# Redesigning a minibinder against a Fur family regulator

The target is a Fur family transcriptional regulator from Peptostreptococcus.

Target sequence: MINTCSCSKDNHRKENDALLKAANLKTTKKRMELINCLRHSDKPMTAEDIYLELRKALQINLSTVYRALGALVDAKIISRQILLDGNSIYELCRDYHHHILTCKLCGQSTYVETCPVEDIIEEISAKTGYEIVGHNLEFVGICPNCIKNMEND

Starting binder: NPRRELQRAMEALFEFLRENGGRLSLAERRALRALLRAMFEMDTAMMREEARRRGLSIEEEEEAEEQEAQ

This is the structural model for those sequences.
Amino acid sequence: MINTCSCSKDNHRKENDALLKAANLKTTKKRMELINCLRHSDKPMTAEDIYLELRKALQINLSTVYRALGALVDAKIISRQILLDGNSIYELCRDYHHHILTCKLCGQSTYVETCPVEDIIEEISAKTGYEIVGHNLEFVGICPNCIKNMEND
Amino acid sequence: NPRRELQRAMEALFEFLRENGGRLSLAERRALRALLRAMFEMDTAMMREEARRRGLSIEEEEEAEEQEAQ
């Protein structure tokens, strides 16, 4: 079994195609590259950041980037937060069943495979009438190995 | 071509904001961002009308424009 790093085009291609297909969006090179741009980023990106990155490899104009972002937000593949100055930041939708749990002692991270607040999100949506398009939830703790080391001295 | 002029204006406004945003007040940045959004909405409306007249989907029209933008 190939233990492909996150840089493997074939793994990202299949993953991205599945996301687009589930949302009834045609797989296009621009949508694939946009999703990958966000997937490889370690923090949310502005539309400016995305446009400047995409035009390194694609013939794309600003309007097309905005339309692609809008389609992906509507499909809940990515999320958007509007900043105070009217600009927007985008990131891959984090409620795709994974949240980060980090050991504060050794720094090792793992995913929480199930979103523990899914029922709460539904309740908030029902009470406010909002369509909830994202949330942020990360955990910090002490991993079993570090606990064991503390017990052994 | 009015759409190409609009697209050029959008890109000029985008570049202005990128280069000068730190010198602008919050209110000025919000106003220019709102203008950029309105220009984008106008471009999209014009593209939809062009696609409708050609019998193309929005995606087909975008693909044609991307191939022409060299």
């Amino acid at each position: 079994m190939i233990n492909t790093c996150s840089c493997s085009k074939d793994n990202h291609r299949k993953e991205n195609d599945a996301l687009l297909k589930a949302a009834n969006l045609k797989t296009t090179k621009k949508r694939m590259e946009l999703i990958n741009c966000l997937r490889h980023s370690d923090k949310p990106m502005t539309a400016e950041d995305i446009y400047l990155e995409l035009r390194k490899a694609l013939q794309i104009n600003l309007s097309t980037v905005y339309r692609a972002l809008g389609a992906l937000v509507d499909a809940k593949i990515i999320s958007r937060q509007i900043l105070l100055d009217g600009n927007s930041i985008y990131e891959l939708c984090r409620d795709y069943h994974h949240h980060i749990l980090t050991c504060k002692l050794c720094g090792q991270s793992t995913y929480v495979e199930t979103c523990p607040v899914e029922d709460i999100i539904e309740e908030i949506s029902a009470k406010t009438g909002y369509e909830i398009v994202g949330h942020n939830l990360e955990f910090v703790g002490i991993c079993p190995n570090c606990i064991k080391n503390m017990e052994n001295d | 071509n009015p759409r190409r002029e609009l697209q050029r204006a959008m890109e000029a406004l985008f570049e202005f904001l990128r280069e000068n945003g730190g010198r602008l007040s919050l209110a000025e940045r919000r106003a220019l961002r709102a203008l950029l959004r309105a220009m984008f909405e106008m471009d999209t409306a014009m593209m939809r009308e062009e696609a409708r007249r050609r019998g193309l989907s929005i995606e087909e029209e975008e693909e044609a424009e991307e191939q022409e933008a060299q």

All structures and binding outcomes here are computed, and none has been tested by experiment.

## Binder positions 14 and 30

Trial 1 makes F14->V and F40->L in the starting binder, our first template, and predicted affinity is about the same. On the binder's first helix, F14 lies against the target's E48, Y51, L52 and L62, while the smaller valine reaches only E48 and L62. On the second helix, leucine keeps F40's packing against the target's S63 and Y66 but lets go of R67. The contacts don't explain why these losses cost so little. The template stays.

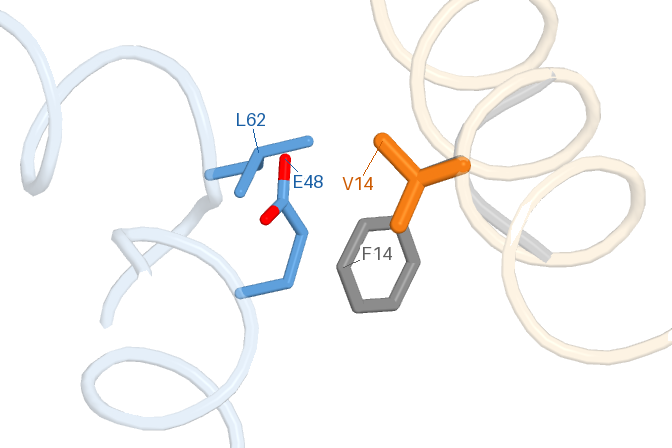
F14->V beside the target's E48 and L62, with the old binder overlaid on the new pose, the old side chain gray, the new one orange and target residues blue. Each close-up shows one of several predicted models, with close polar atoms joined by dashes; the text follows the consensus of the predictions, so the two can differ.

Trial 2 combines Q7->M, E11->Q and R30->K, and the prediction is essentially level. Binder residues 7 and 11, previously marginal, now pack against the target's N61 and hydrogen-bond to its Y51, respectively. The binder's new lysine trades R30's hydrogen bond to the backbone of target L84 for a backbone-to-backbone bond with D85. Gains and losses may simply cancel, and nothing is carried forward.

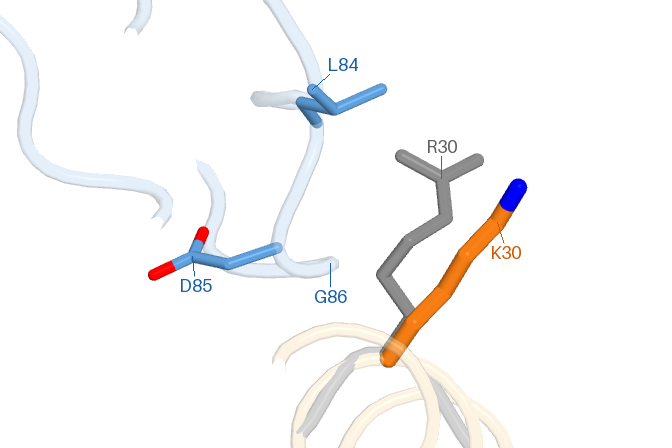
R30->K near the target's L84, D85 and G86, with the old binder overlaid.

With F14->Y, R30->Y and E62->D, trial 3 is predicted to bind more weakly. The binder's Y14 loses the target's Y51 and L52, though valine did so too without evident cost. Its Y30 gives up the bond to target L84. On the third helix, the binder's E62 formed salt bridges with the target's K30 and R67, and the shorter aspartate holds only R67. That reduced reach may contribute, but no change is tested alone.

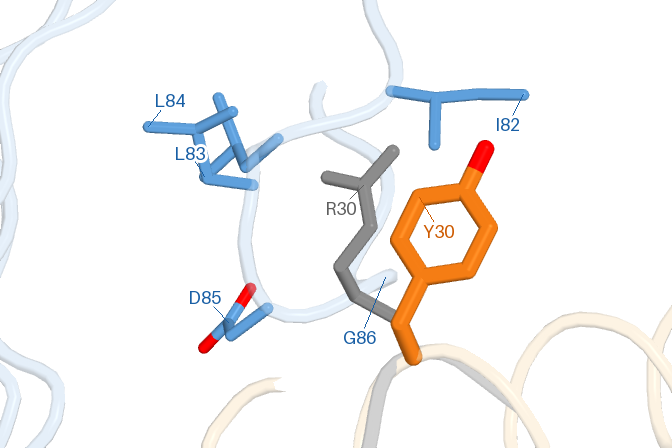
R30->Y beside the target's I82 through G86, with the old binder overlaid.

## The target helix carrying S63, Y66 and R67

Trial 4 pairs Q7->N with F40->L and leaves predicted binding about where it was. The binder's N7 hydrogen-bonds to the target's S63, which glutamine only grazed. Leucine again misses the target's R67, and the binder's M10 and L36 come off Y66. The new bond may offset the thinner packing. We keep the starting template.

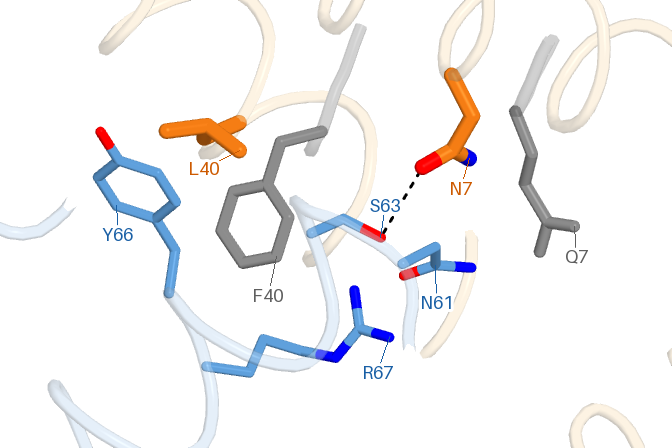
F40->L and Q7->N with the target's N61, S63, Y66 and R67.

In trial 5, F40->L, D43->G and E62->K come out far behind in the prediction. The binder's D43 hydrogen-bonded to the target's S63 and formed a salt bridge with R67. Glycine has no side chain for either job, and it tends to destabilize helices. Lysine at binder position 62 reverses a charge that suited the target's K30 and R67, and it rests on A71 instead. Since F40->L has been tolerated on this template, the likely problem is removing acids from a positively charged surface.

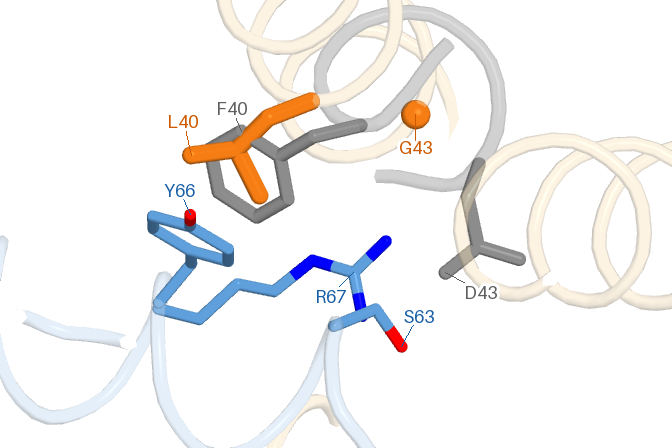
F40->L and D43->G facing the target's S63, Y66 and R67.

Trial 6 brings Q7->M, R30->M and E62->L, and predicted affinity is much lower. The binder's M7 packs against the target's S63, and its M30 still touches D85 but makes no hydrogen bond to that loop. Leucine at binder position 62 lies against the target's R67 without offering it a countercharge, and the bridge to target K30 is gone too. Nonpolar contact seems a poor substitute for these polar interactions.

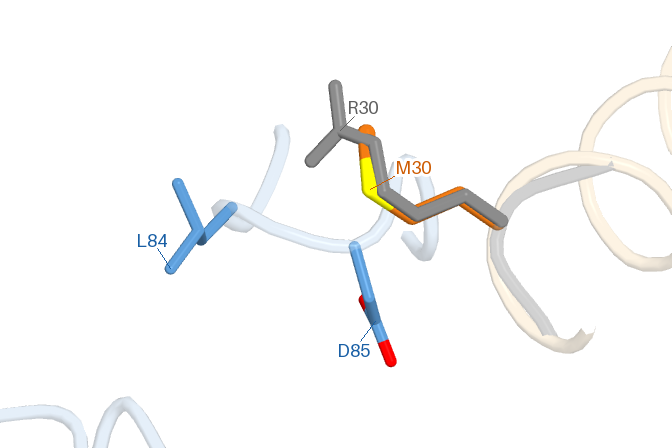
R30->M beside the target's L84 and D85, with the old binder overlaid.

The changes in trial 7, L26->K, D43->N and A69->S, are predicted to impair binding. The binder's L26 sat against the target's L84 and D85, whereas lysine hardly reaches D85 despite its complementary charge. The binder's N43 keeps a hydrogen bond to target R67 but loses the salt bridge and the bond to S63. Binder residue 69 stays peripheral. Lost packing on the target's leucine is one plausible cause.

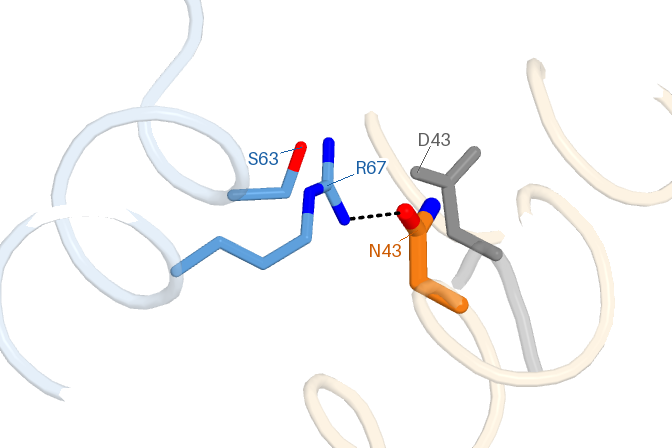
D43->N with the target's S63 and R67.

Trial 8, with E11->A and F40->W, is predicted to diminish binding. The binder's E11 only brushed the target, and alanine makes no stable contact. Tryptophan, although larger than phenylalanine, touches only the target's Y66 and misses S63 and R67. This suggests the bigger ring fits the site poorly. The starting design remains the template.

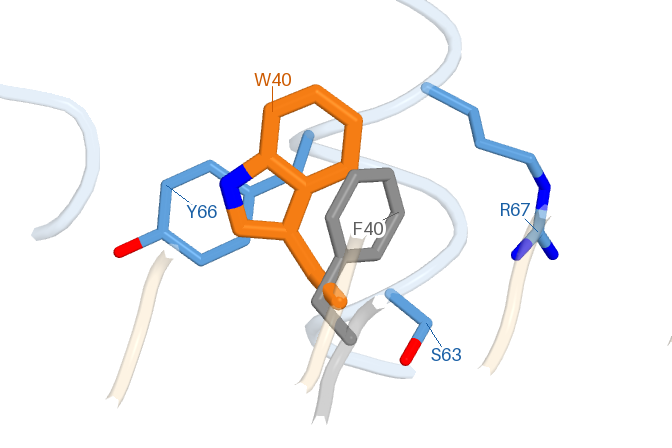
F40->W against the target's S63, Y66 and R67.

## The flanking loops and the binder's third helix

For Q7->Y, R18->Y and L26->V in trial 9, predicted affinity is lower. The binder's tyrosines both add packing, Y7 on the target's N61 and S63, and Y18 on L52. However, its V26 keeps only target D85, and its M10 and L36 slip off Y66. Both replacements of the binder's L26 abandon target L84, which hints that this leucine pairing matters.

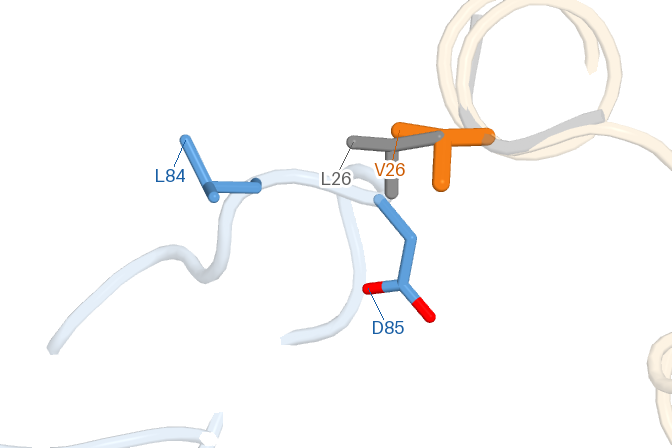
L26->V near the target's L84 and D85, with the old binder overlaid.

Trial 10 introduces Q7->N, E63->N and E66->T, with no clear shift in predicted binding. The binder's E63 and E66 formed salt bridges with the target's K26 and K30, respectively, and their neutral replacements only skim the surface. The binder's N7 meanwhile packs on target N61 and bonds to S63. Either that compensates or these bridges contribute little. The template is unchanged.

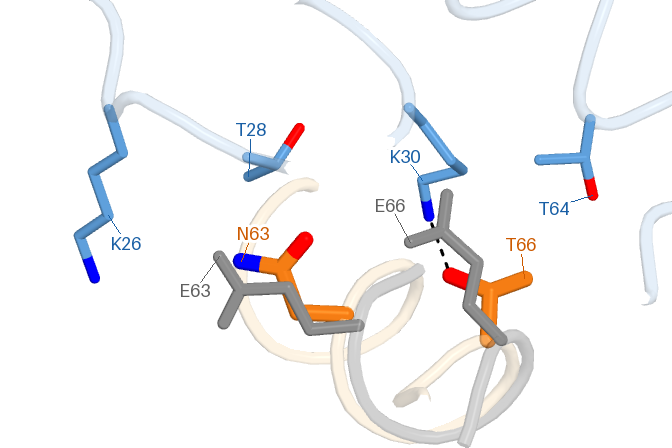
E66->T and E63->N near the target's K26, T28, K30 and T64, with the old binder overlaid.

Trial 11 makes E15->M, D43->N and E66->D, and the design is predicted to bind more tightly. The binder's D66 keeps the salt bridge to target K30. It also packs against the target's I60 and T64 and hydrogen-bonds to T64 and N61, including the N61 backbone. The shorter acid appears to nestle where glutamate only paired charges.

The binder's N43 now bonds to both S63 and R67 of the target, while its M15 gives up the bridge to R55 and finds no lasting partner. D66 is the most persuasive explanation, though it is not isolated. All three changes enter the template.

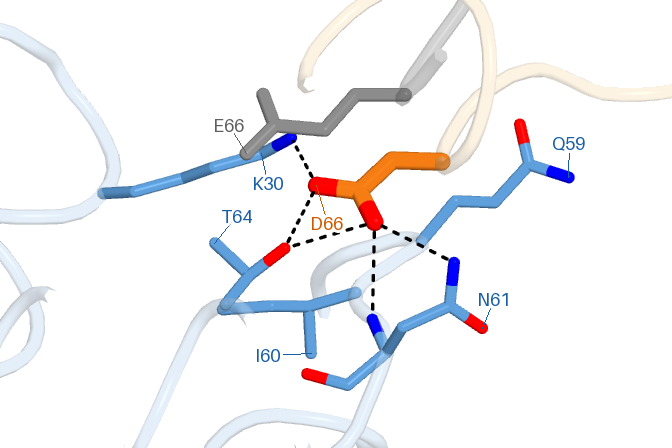
E66->D among the target's K30, Q59, I60, N61 and T64.

## The binder's second helix, from target N87 to R67

Trial 12 applies F14->Y, R33->A and E63->I to the new template and falls far behind in the prediction. The binder's R33 formed a salt bridge with target E48 and lay across G86 and N87 on a target strand. Alanine retains only G86. The binder's Y14 loses target Y51, as does its E11, and its I63 cannot pair with target K30. Uncovering the strand may be costly, but several regions weaken together.

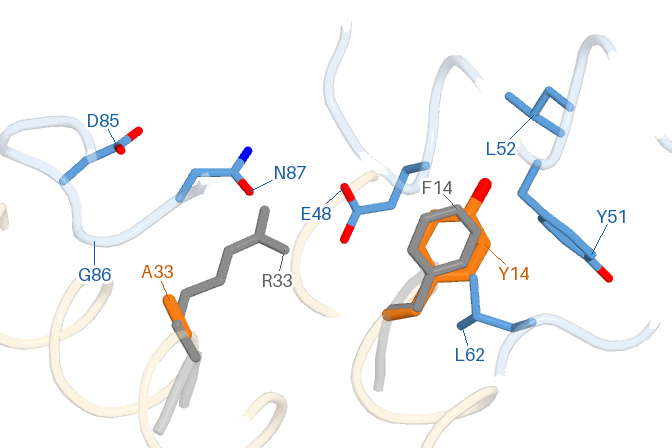
F14->Y and R33->A with the target's E48, Y51, L52, L62, D85, G86 and N87.

In trial 13, F40->L and T44->D make little difference to predicted affinity. The binder's T44 packed against and hydrogen-bonded to the target's R67, and aspartate forms a salt bridge instead. Leucine again loses R67, and the binder's M10 leaves the target's S63 and Y66. Better charge pairing may balance poorer packing. Neither change is adopted here.

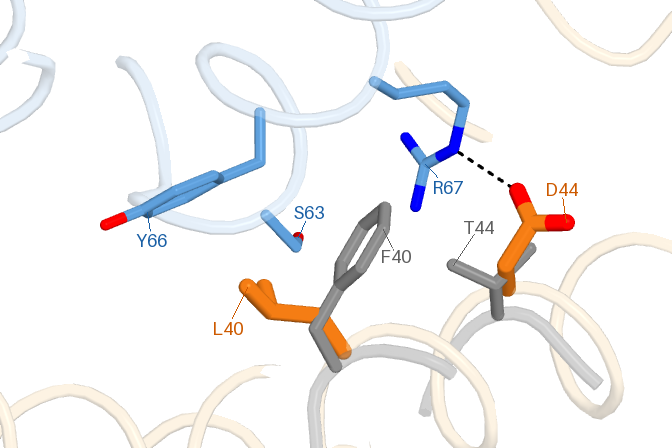
F40->L and T44->D beside the target's S63, Y66 and R67.

Trial 14 joins R33->Y with T44->D and is predicted to improve binding. The binder's Y33 forgoes the bridge to target E48, but spreads over D85, G86 and N87 and hydrogen-bonds to N87. A flat ring plausibly suits the exposed backbone around a glycine. Taken with the alanine variant, this suggests that covering the strand matters more than carrying a charge. The binder's D44 again pairs with target R67. Credit cannot be divided, and both changes join the template.

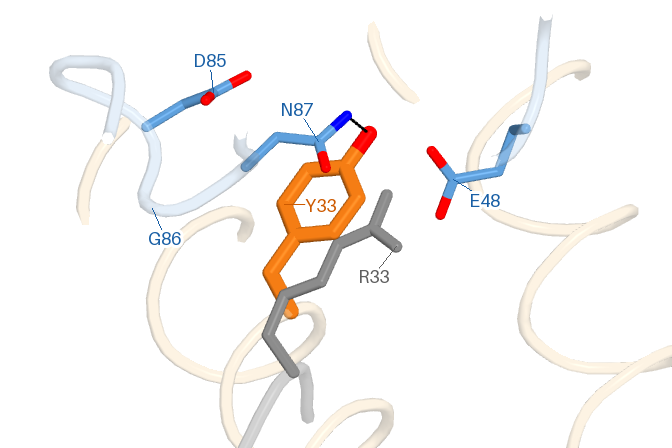
R33->Y with the target's E48, D85, G86 and N87.

Trial 15 tests F40->L and E65->N on this template, and predicted affinity drops. Binder residue 65 keeps its backbone hydrogen bond to target N61, an interaction that needs no particular side chain. Leucine loses target R67, and the binder's Q7 loses its packing on N61 and its bonds to the target backbone at L62 and S63. That loosening of the first helix may be responsible.

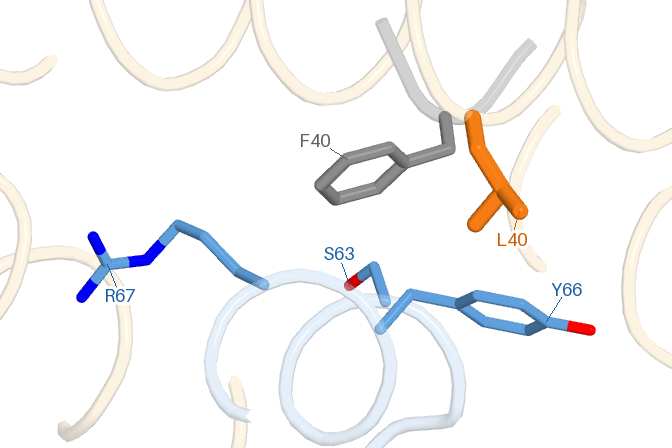
F40->L against the target's S63, Y66 and R67.

Trial 16 returns to Q7->N and F40->L, and the pair comes out behind in the prediction. In this template, the binder's Q7 packs on target N61 and bonds to S63 and the backbone of L62 and S63. The shorter asparagine keeps only the S63 side-chain bond. Leucine misses target R67, and the binder's M10 again leaves S63 and Y66. The same pair was neutral in trial 4, perhaps because Q7 then had little to lose.

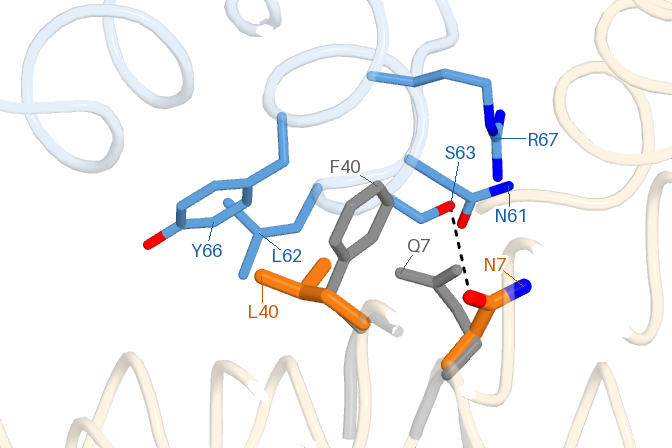
Q7->N and F40->L with the target's N61, L62, S63, Y66 and R67.

## What the target wants

The best design comes from trial 14 and carries E15->M, R33->Y, D43->N, T44->D and E66->D. It is predicted to bind much more tightly than the start, with a confidently modelled interface.

Final binder: NPRRELQRAMEALFMFLRENGGRLSLAERRALYALLRAMFEMNDAMMREEARRRGLSIEEEEEAEDQEAQ

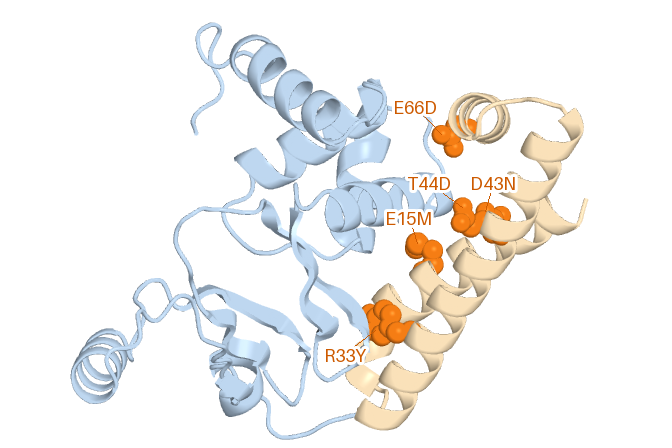
The final complex, with the target pale blue, the binder pale orange and side chains that differ from the start as orange spheres.

The predictions favor acids facing the target's K30 and R67. That means glutamate at binder position 62, aspartate at 44, and an aspartate at 66 that also bonds to the target's N61 and T64. Every design that shortens, neutralizes or reverses the binder's E62 is predicted to bind more weakly, though always alongside other changes. Binder position 43 can be neutral and polar.

Along the target's L84 to N87 stretch, the predictions favor binder leucine at 26, arginine or lysine at 30 and tyrosine at 33. Over the target's S63 and Y66, they favor the binder's M10, L36 and F40, with Q7 long enough to reach the nearby backbone. The binder's F14 covers the target's Y51 and L62, although valine is tolerated on the starting template.

Changes to avoid, judging from the combinations tried, are binder tyrosine at 14, lysine or valine at 26, alanine at 33, tryptophan at 40 and glycine at 43. Leucine at 40 is risky once the surrounding contacts have developed. The predictions reward side chains that combine close packing with hydrogen bonding more clearly than they reward keeping every salt bridge.